# An antibody Fv against a DinB-like domain, edit by edit

The site on this DinB-like domain-containing protein posed a mixed chemical problem. Valines, leucines and prolines lay among charged side chains and exposed backbone, so a binder had to cover greasy surface without stranding polar groups away from water. All structures here were modeled, so read every effect on binding as a prediction.

Target sequence: MTPRISELCALLQEANFDPWESVSSVLHLTGPRAERLKAHILETKQNDWKLIGSVVQVPLPPADLASMLEYELQVLRNLEDSSLDLPLQYCDREMTVAGMIRLSARHSVWHAGQMALKHLD

Starting Fv: VH: QVQLVQSGAEVKKPGASVKVSCKASGYTFTRYHLNWVRQATGQGLEWMGGMEPKTGKTGYAQKFQGRVTMTTNTAISTAYMELSSLRSEDTAVYYCVRGLLYGPGSSSSNSSSPWGQGTLVTVSS VL: QSVLTQPPSASGTPGQRVTISCSGSSSNIGAYYVSWYQQLPGTAPKLLIYSDDDRPSGVPDRFSGSKSGTSASLAIGGLQSEDEADYYCAAADNNNKKSVVFGGGTRLTVL

H: and L: mark the binder's heavy and light chains, and unprefixed residues belong to the target. Numbering runs sequentially along each chain, not by an antibody scheme. Each trial edited the incumbent, the best design up to that point.

## The light chain at K50 and the V58 loop

Trial 1 was L:A31V/L:Y32E in CDR-L1, where the alanine shared a backbone hydrogen bond with L60 and the tyrosine lay against V58 and P59. Predicted affinity fell sharply, and the starting design stayed. The variant could not be placed reliably. A carboxylate would suit that nonpolar patch poorly, though the valine may also have hurt.

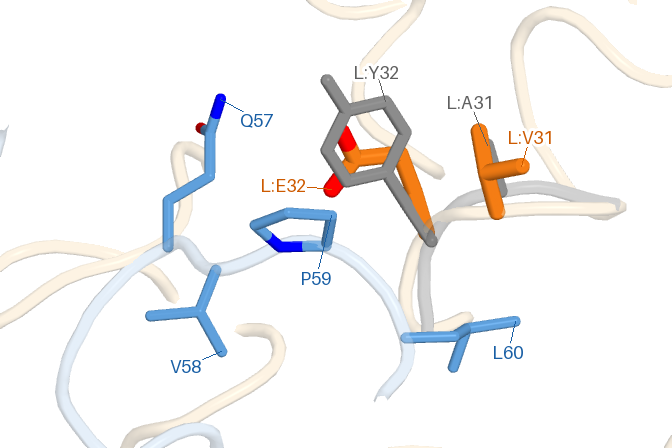
L:A31V/L:Y32E laid onto the earlier pose near Q57, V58, P59 and L60, with old side chains gray, new ones orange and target residues blue. Only one of the repeated predictions is pictured each time, with dashes for its possible hydrogen bonds; the text goes by what most predictions agree on, which may be fewer bonds.

Trial 2, L:Y32N/L:D53W, replaced the same tyrosine and a CDR-L2 aspartate salt-bridged to K50. The computed verdict was strongly detrimental, and the pair was dropped. No dependable complex emerged, plausibly because ring packing and a charge pair vanished together.

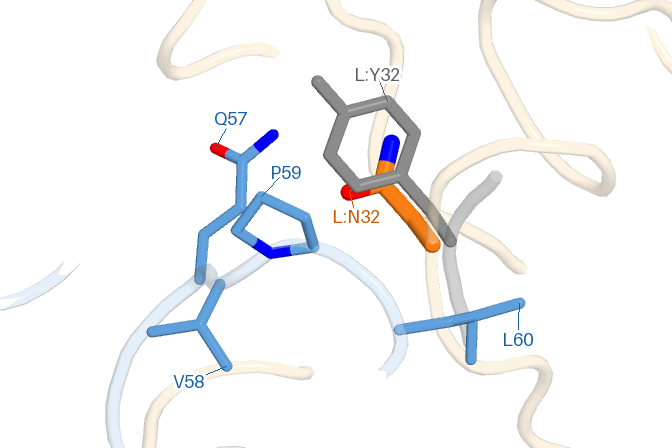
L:Y32N beside Q57, V58, P59 and L60.

## CDR-H1 and its partners around P87

Trial 3 was H:R31Y/H:L100Y. The CDR-H1 arginine had hydrogen-bonded to the D85 backbone and rested on P87, while the CDR-H3 leucine had no lasting contact. Modeled binding was enhanced, making this the incumbent. H:Y31 only grazed L86, H:Y100 brushed V55 and V56, and both the H:G103 backbone bond to S54 and the H:S106 contact with P87 disappeared. These contacts did not explain the gain.

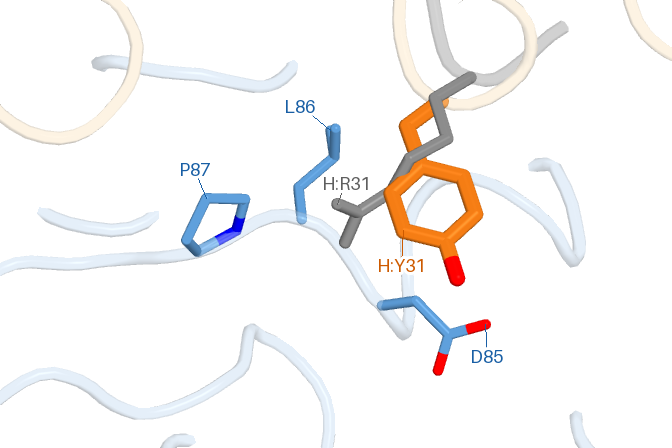
H:R31Y beside D85, L86 and P87.

Trial 4, H:Y32D/L:D54L, changed a CDR-H1 tyrosine that skimmed P87 and a CDR-L2 aspartate then salt-bridged to K50. The model suggested about the same binding, so the incumbent stayed. H:D32 made no stable contact, while L:L54 leaned on K50. Packing against the lysine's methylenes may have offset the lost charge pair.

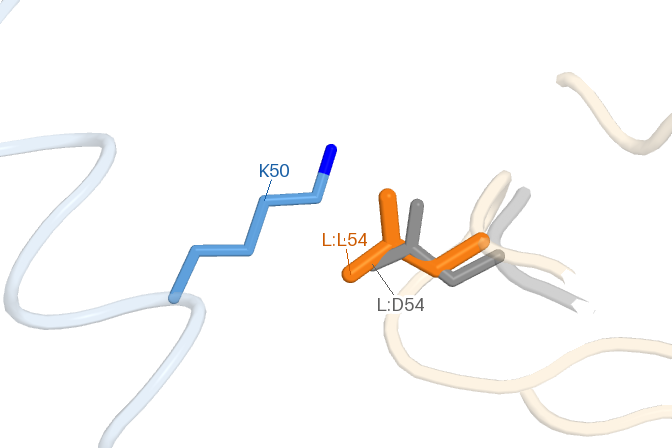
L:D54L beside K50.

Trial 5, H:Y32I/L:A31F, replaced that tyrosine near P87 and the alanine bonded to L60. It was predicted to leave the binder essentially unchanged and was not kept. H:I32 grazed L86, and L:F31 retained the backbone bond while reaching P59. A main-chain bond can survive a side-chain swap, and the extra packing apparently bought little.

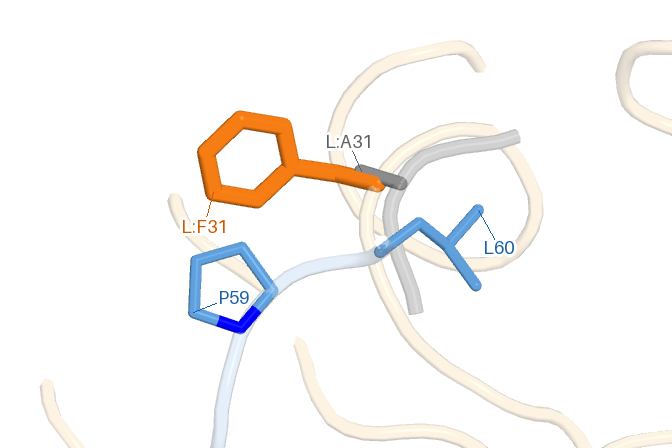
L:A31F beside P59 and L60.

## The loops along S54 to P59

Trial 6 was H:S106M/L:Y32V. The CDR-H3 serine had no steady partner at this stage, and the tyrosine covered V58 and P59. With these edits introduced, binding was expected to weaken, and both were discarded. H:M106 reached P87 and E94, but L:V32 only brushed Q57, V58 and L60. Valine, although hydrophobic, probably lacked the ring's reach and flat face.

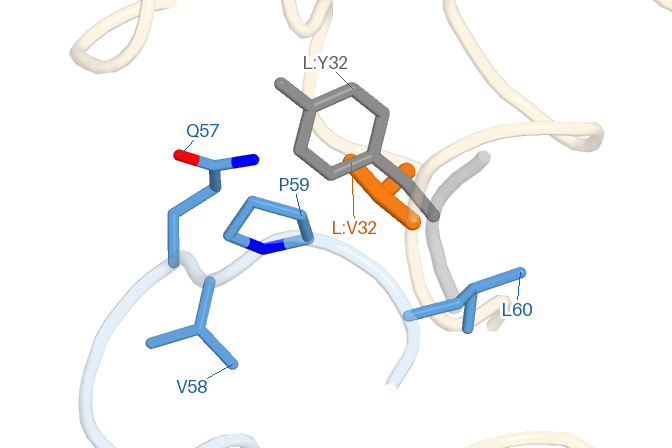
L:Y32V beside Q57, V58, P59 and L60.

Trial 7, L:Y32D/L:Y50W, changed the tyrosine over V58 and P59 and a framework tyrosine resting on S54. Computed affinity decreased steeply, leaving the incumbent in place. The model found no trustworthy pose. A short, charged side chain on nonpolar surface was a likely cause, though the bulkier tryptophan could have contributed.

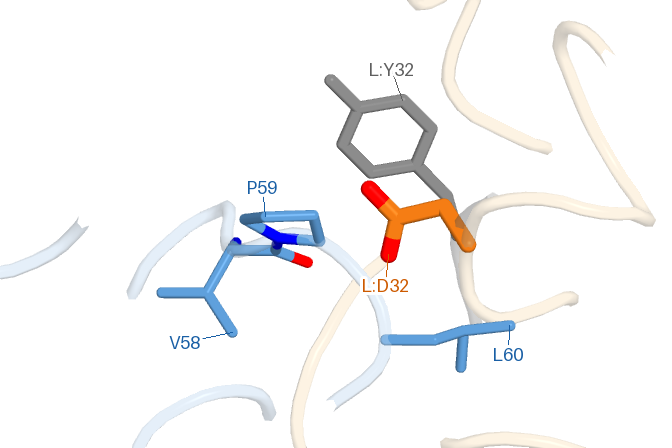
L:Y32D laid onto the earlier pose near V58, P59 and L60.

## The heavy chain around D85 and P87

Trial 8 was H:Y31H/H:Y102F, replacing tyrosines that grazed L86 and, from CDR-H3, lay against Q57. The predicted verdict was beneficial, and the variant became the incumbent. The pose shifted: H:H31 settled on P87, H:S106 met P87 and L88, H:K54 approached the like-charged R4, and H:F102 had no persistent contact. Better seating around P87 may have helped, but neither edit could be credited alone.

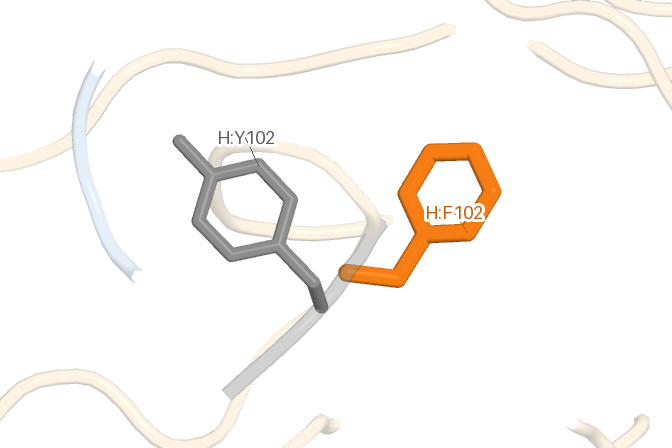
H:Y102F, with the old binder laid onto the new pose and no target residue near enough to draw.

Trial 9 was H:K54L/L:G30L. The CDR-H2 lysine sat near R4 and formed a salt bridge with D85, while the CDR-L1 glycine skimmed L60. Modeled binding was greatly reduced, and the incumbent stood. The leucines made only glancing contact with D85 and L60 respectively, and H:S106 lost P87, L88 and a hydrogen bond to E94. The salt bridge may have been worth more than relief from R4, though replacing glycine could also have strained its loop.

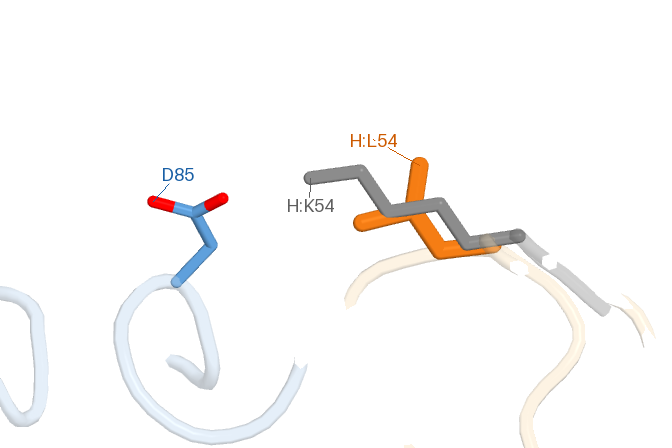
H:K54L beside D85.

## CDR-L1 along Q57 to L60

Trial 10, H:H31W/L:A31I, replaced the histidine on P87 and the alanine bonded to L60. The model indicated much worse binding than the incumbent's, so neither was kept. Both contacts survived and H:K54 moved clear of R4, which left the loss unexplained. Since phenylalanine had been tolerated at L:31 while valine and isoleucine appeared only in losing pairs, branching next to the backbone was one suspect.

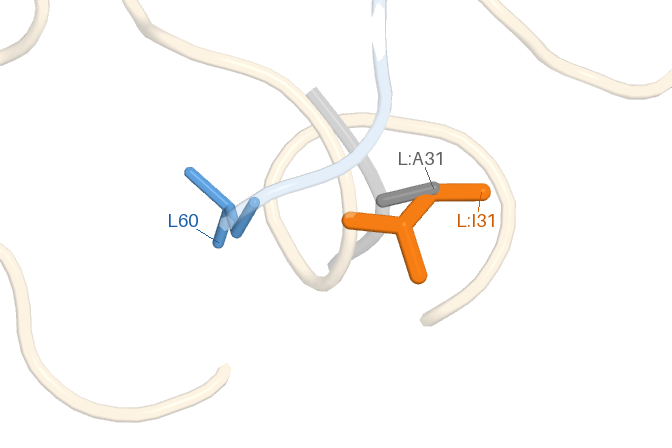
L:A31I beside L60.

Trial 11 was L:Y32H/L:Y33S. L:Y32 then hydrogen-bonded to Q57 and lay against Q57 and V58, while L:Y33 covered K50, G53 and L60. The pair was predicted to make a far poorer binder and was rejected. No reliable pose remained, probably because the smaller, more polar residues could not replace the tyrosines' broad surfaces.

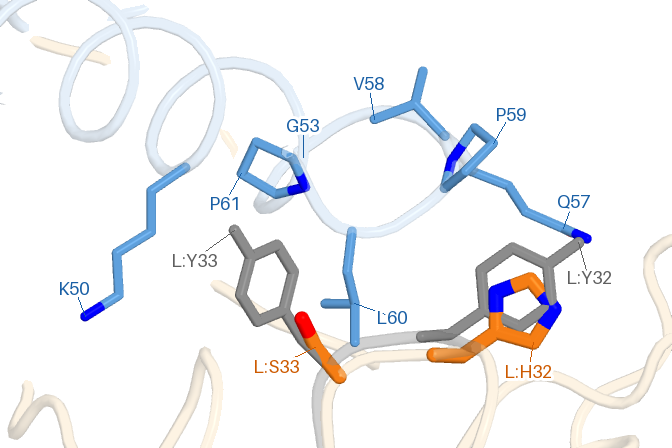
L:Y32H/L:Y33S laid onto the earlier pose near K50, G53 and Q57 through P61.

Trial 12, H:G105K/L:Y32N, changed a CDR-H3 glycine with no regular contact and the tyrosine on Q57 and V58. With both introduced, binding was expected to weaken severely, and the incumbent held. Again the complex could not be placed with confidence. Asparagine had now fared badly with different partner edits, pointing to the missing tyrosine as the likely common cause.

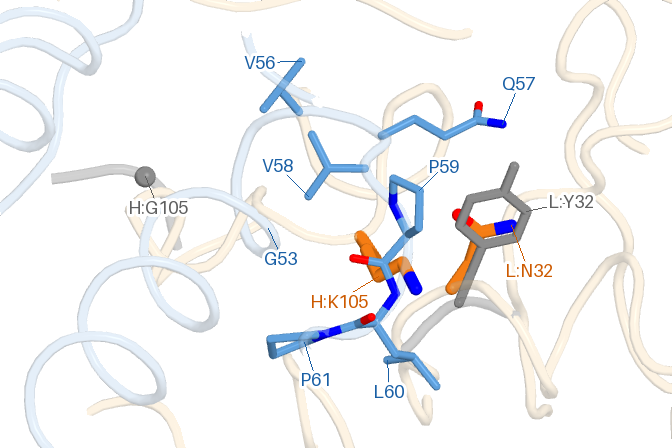
H:G105K/L:Y32N laid onto the earlier pose near G53 and V56 through P61.

## CDR-H2, CDR-H3 and CDR-L3 at E80 and Q57

Trial 13 was H:E52N/L:S99K. The CDR-H2 glutamate hydrogen-bonded to S82, and the CDR-L3 serine had no stable target partner. Predicted affinity increased, giving a new incumbent. H:N52 and H:H33 both hydrogen-bonded to E80, while L:K99 stayed unengaged. H:H31 and H:Y32 came off P87, and H:K54 left R4. The glutamate had been close to E80 in the starting model, so a neutral amide plausibly turned repulsion into hydrogen bonding, although that edit was not tested alone.

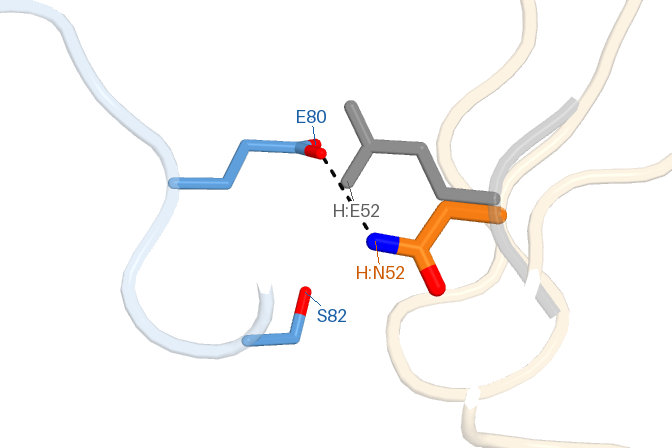
H:E52N near E80 and S82, with the old binder laid onto the new pose.

Trial 14 was H:Y100A/L:K98R. By then the tyrosine lay along G53 through Q57 and hydrogen-bonded to the backbones of G53 and V56, while the CDR-L3 lysine's backbone bonded to Q57. The computed verdict was heavily detrimental, and the pair was dropped. Neither new residue held a contact, and H:S106 lost P87, although H:F102 gained Q57 and H:S107 gained Q89. A methyl group probably could not replace the tyrosine's combined packing and hydrogen bonding.

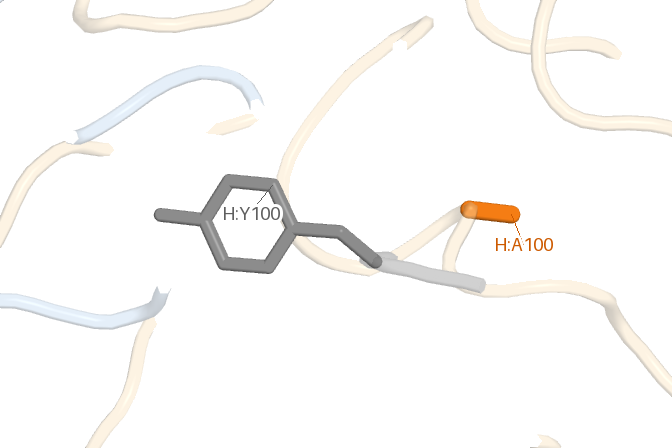
H:Y100A, with the old binder laid onto the new pose and no target residue near enough to draw.

## The flanks at L60 and L86

Trial 15, L:D52F/L:K98D, replaced a CDR-L2 aspartate that grazed L60 and the lysine whose backbone bonded to Q57. The model suggested similar binding, so the incumbent remained. L:F52 nestled against L60, the backbone bond to Q57 passed from L:98 to L:K99, and L:A92 lost its Q57 contact. This tolerance at L:98 suggested that H:Y100A had caused most of the previous loss.

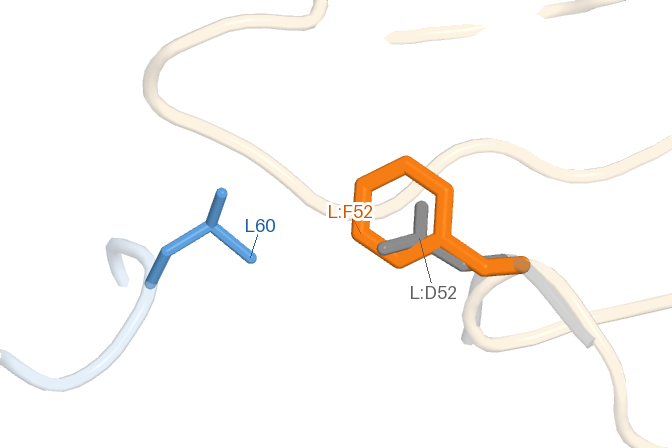
L:D52F beside L60.

Trial 16, H:Y32L/H:S106L, changed residues resting on L86 and P87 respectively. It was predicted to leave binding about unchanged and was not adopted. H:L32 lost steady contact, and H:L106 met P87 as the serine had. Neither position seemed to demand a particular side chain.

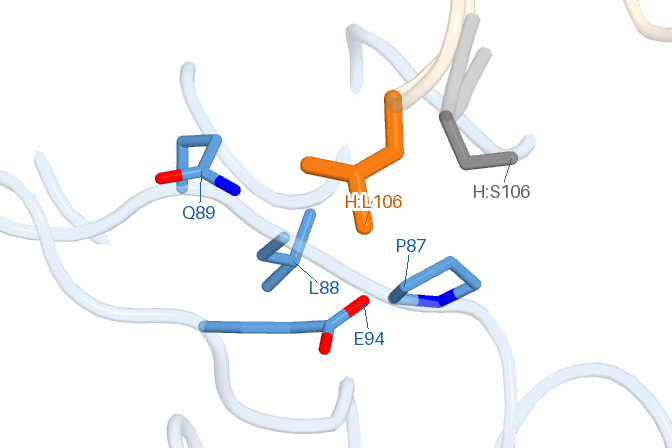
H:S106L beside P87, L88, Q89 and E94.

## The whole interface

The best design came from trial 13 and was predicted to bind far better than the start. It carried H:R31H/H:E52N/H:L100Y/H:Y102F/L:S99K, accumulated in trials 3, 8 and 13.

Final Fv: VH: QVQLVQSGAEVKKPGASVKVSCKASGYTFTHYHLNWVRQATGQGLEWMGGMNPKTGKTGYAQKFQGRVTMTTNTAISTAYMELSSLRSEDTAVYYCVRGYLFGPGSSSSNSSSPWGQGTLVTVSS VL: QSVLTQPPSASGTPGQRVTISCSGSSSNIGAYYVSWYQQLPGTAPKLLIYSDDDRPSGVPDRFSGSKSGTSASLAIGGLQSEDEADYYCAAADNNNKKKVVFGGGTRLTVL

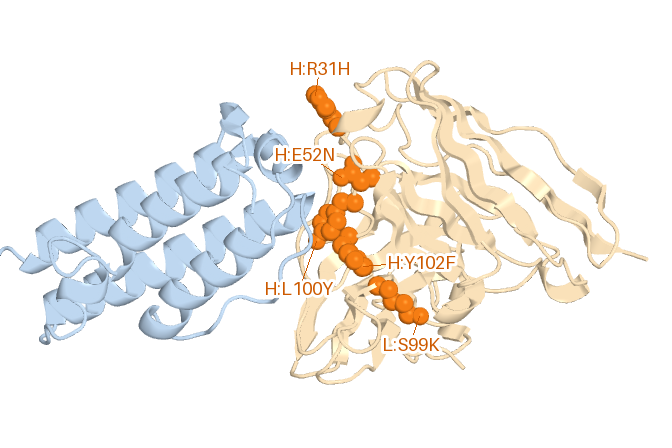
The final complex, with the target pale blue, the binder pale orange and side chains that differ from the start as orange spheres.

The predictions favored tyrosines along the target's K50 to P61 stretch: H:Y100 packing and hydrogen-bonding along G53 to Q57, L:Y32 over Q57 to P59, and L:Y33 against K50, L60 and P61. Around them, the favored design kept the L:A31 backbone bond to L60, aspartates facing K50, and hydrogen-bond donors at H:N52 and H:H33 facing E80. H:32, H:106, L:52, L:54 and L:98 looked more forgiving, and added hydrophobic bulk on the flanks brought no clear gain.

Because edits always came in pairs, the firmest warning was the repeated one: every variant that replaced L:Y32 was predicted to bind worse. More tentatively, the predictions argued against shrinking H:Y100 or L:Y33, removing the charges of L:D53 or H:K54, putting a beta-branched residue at L:31, or leaving an acid beside E80.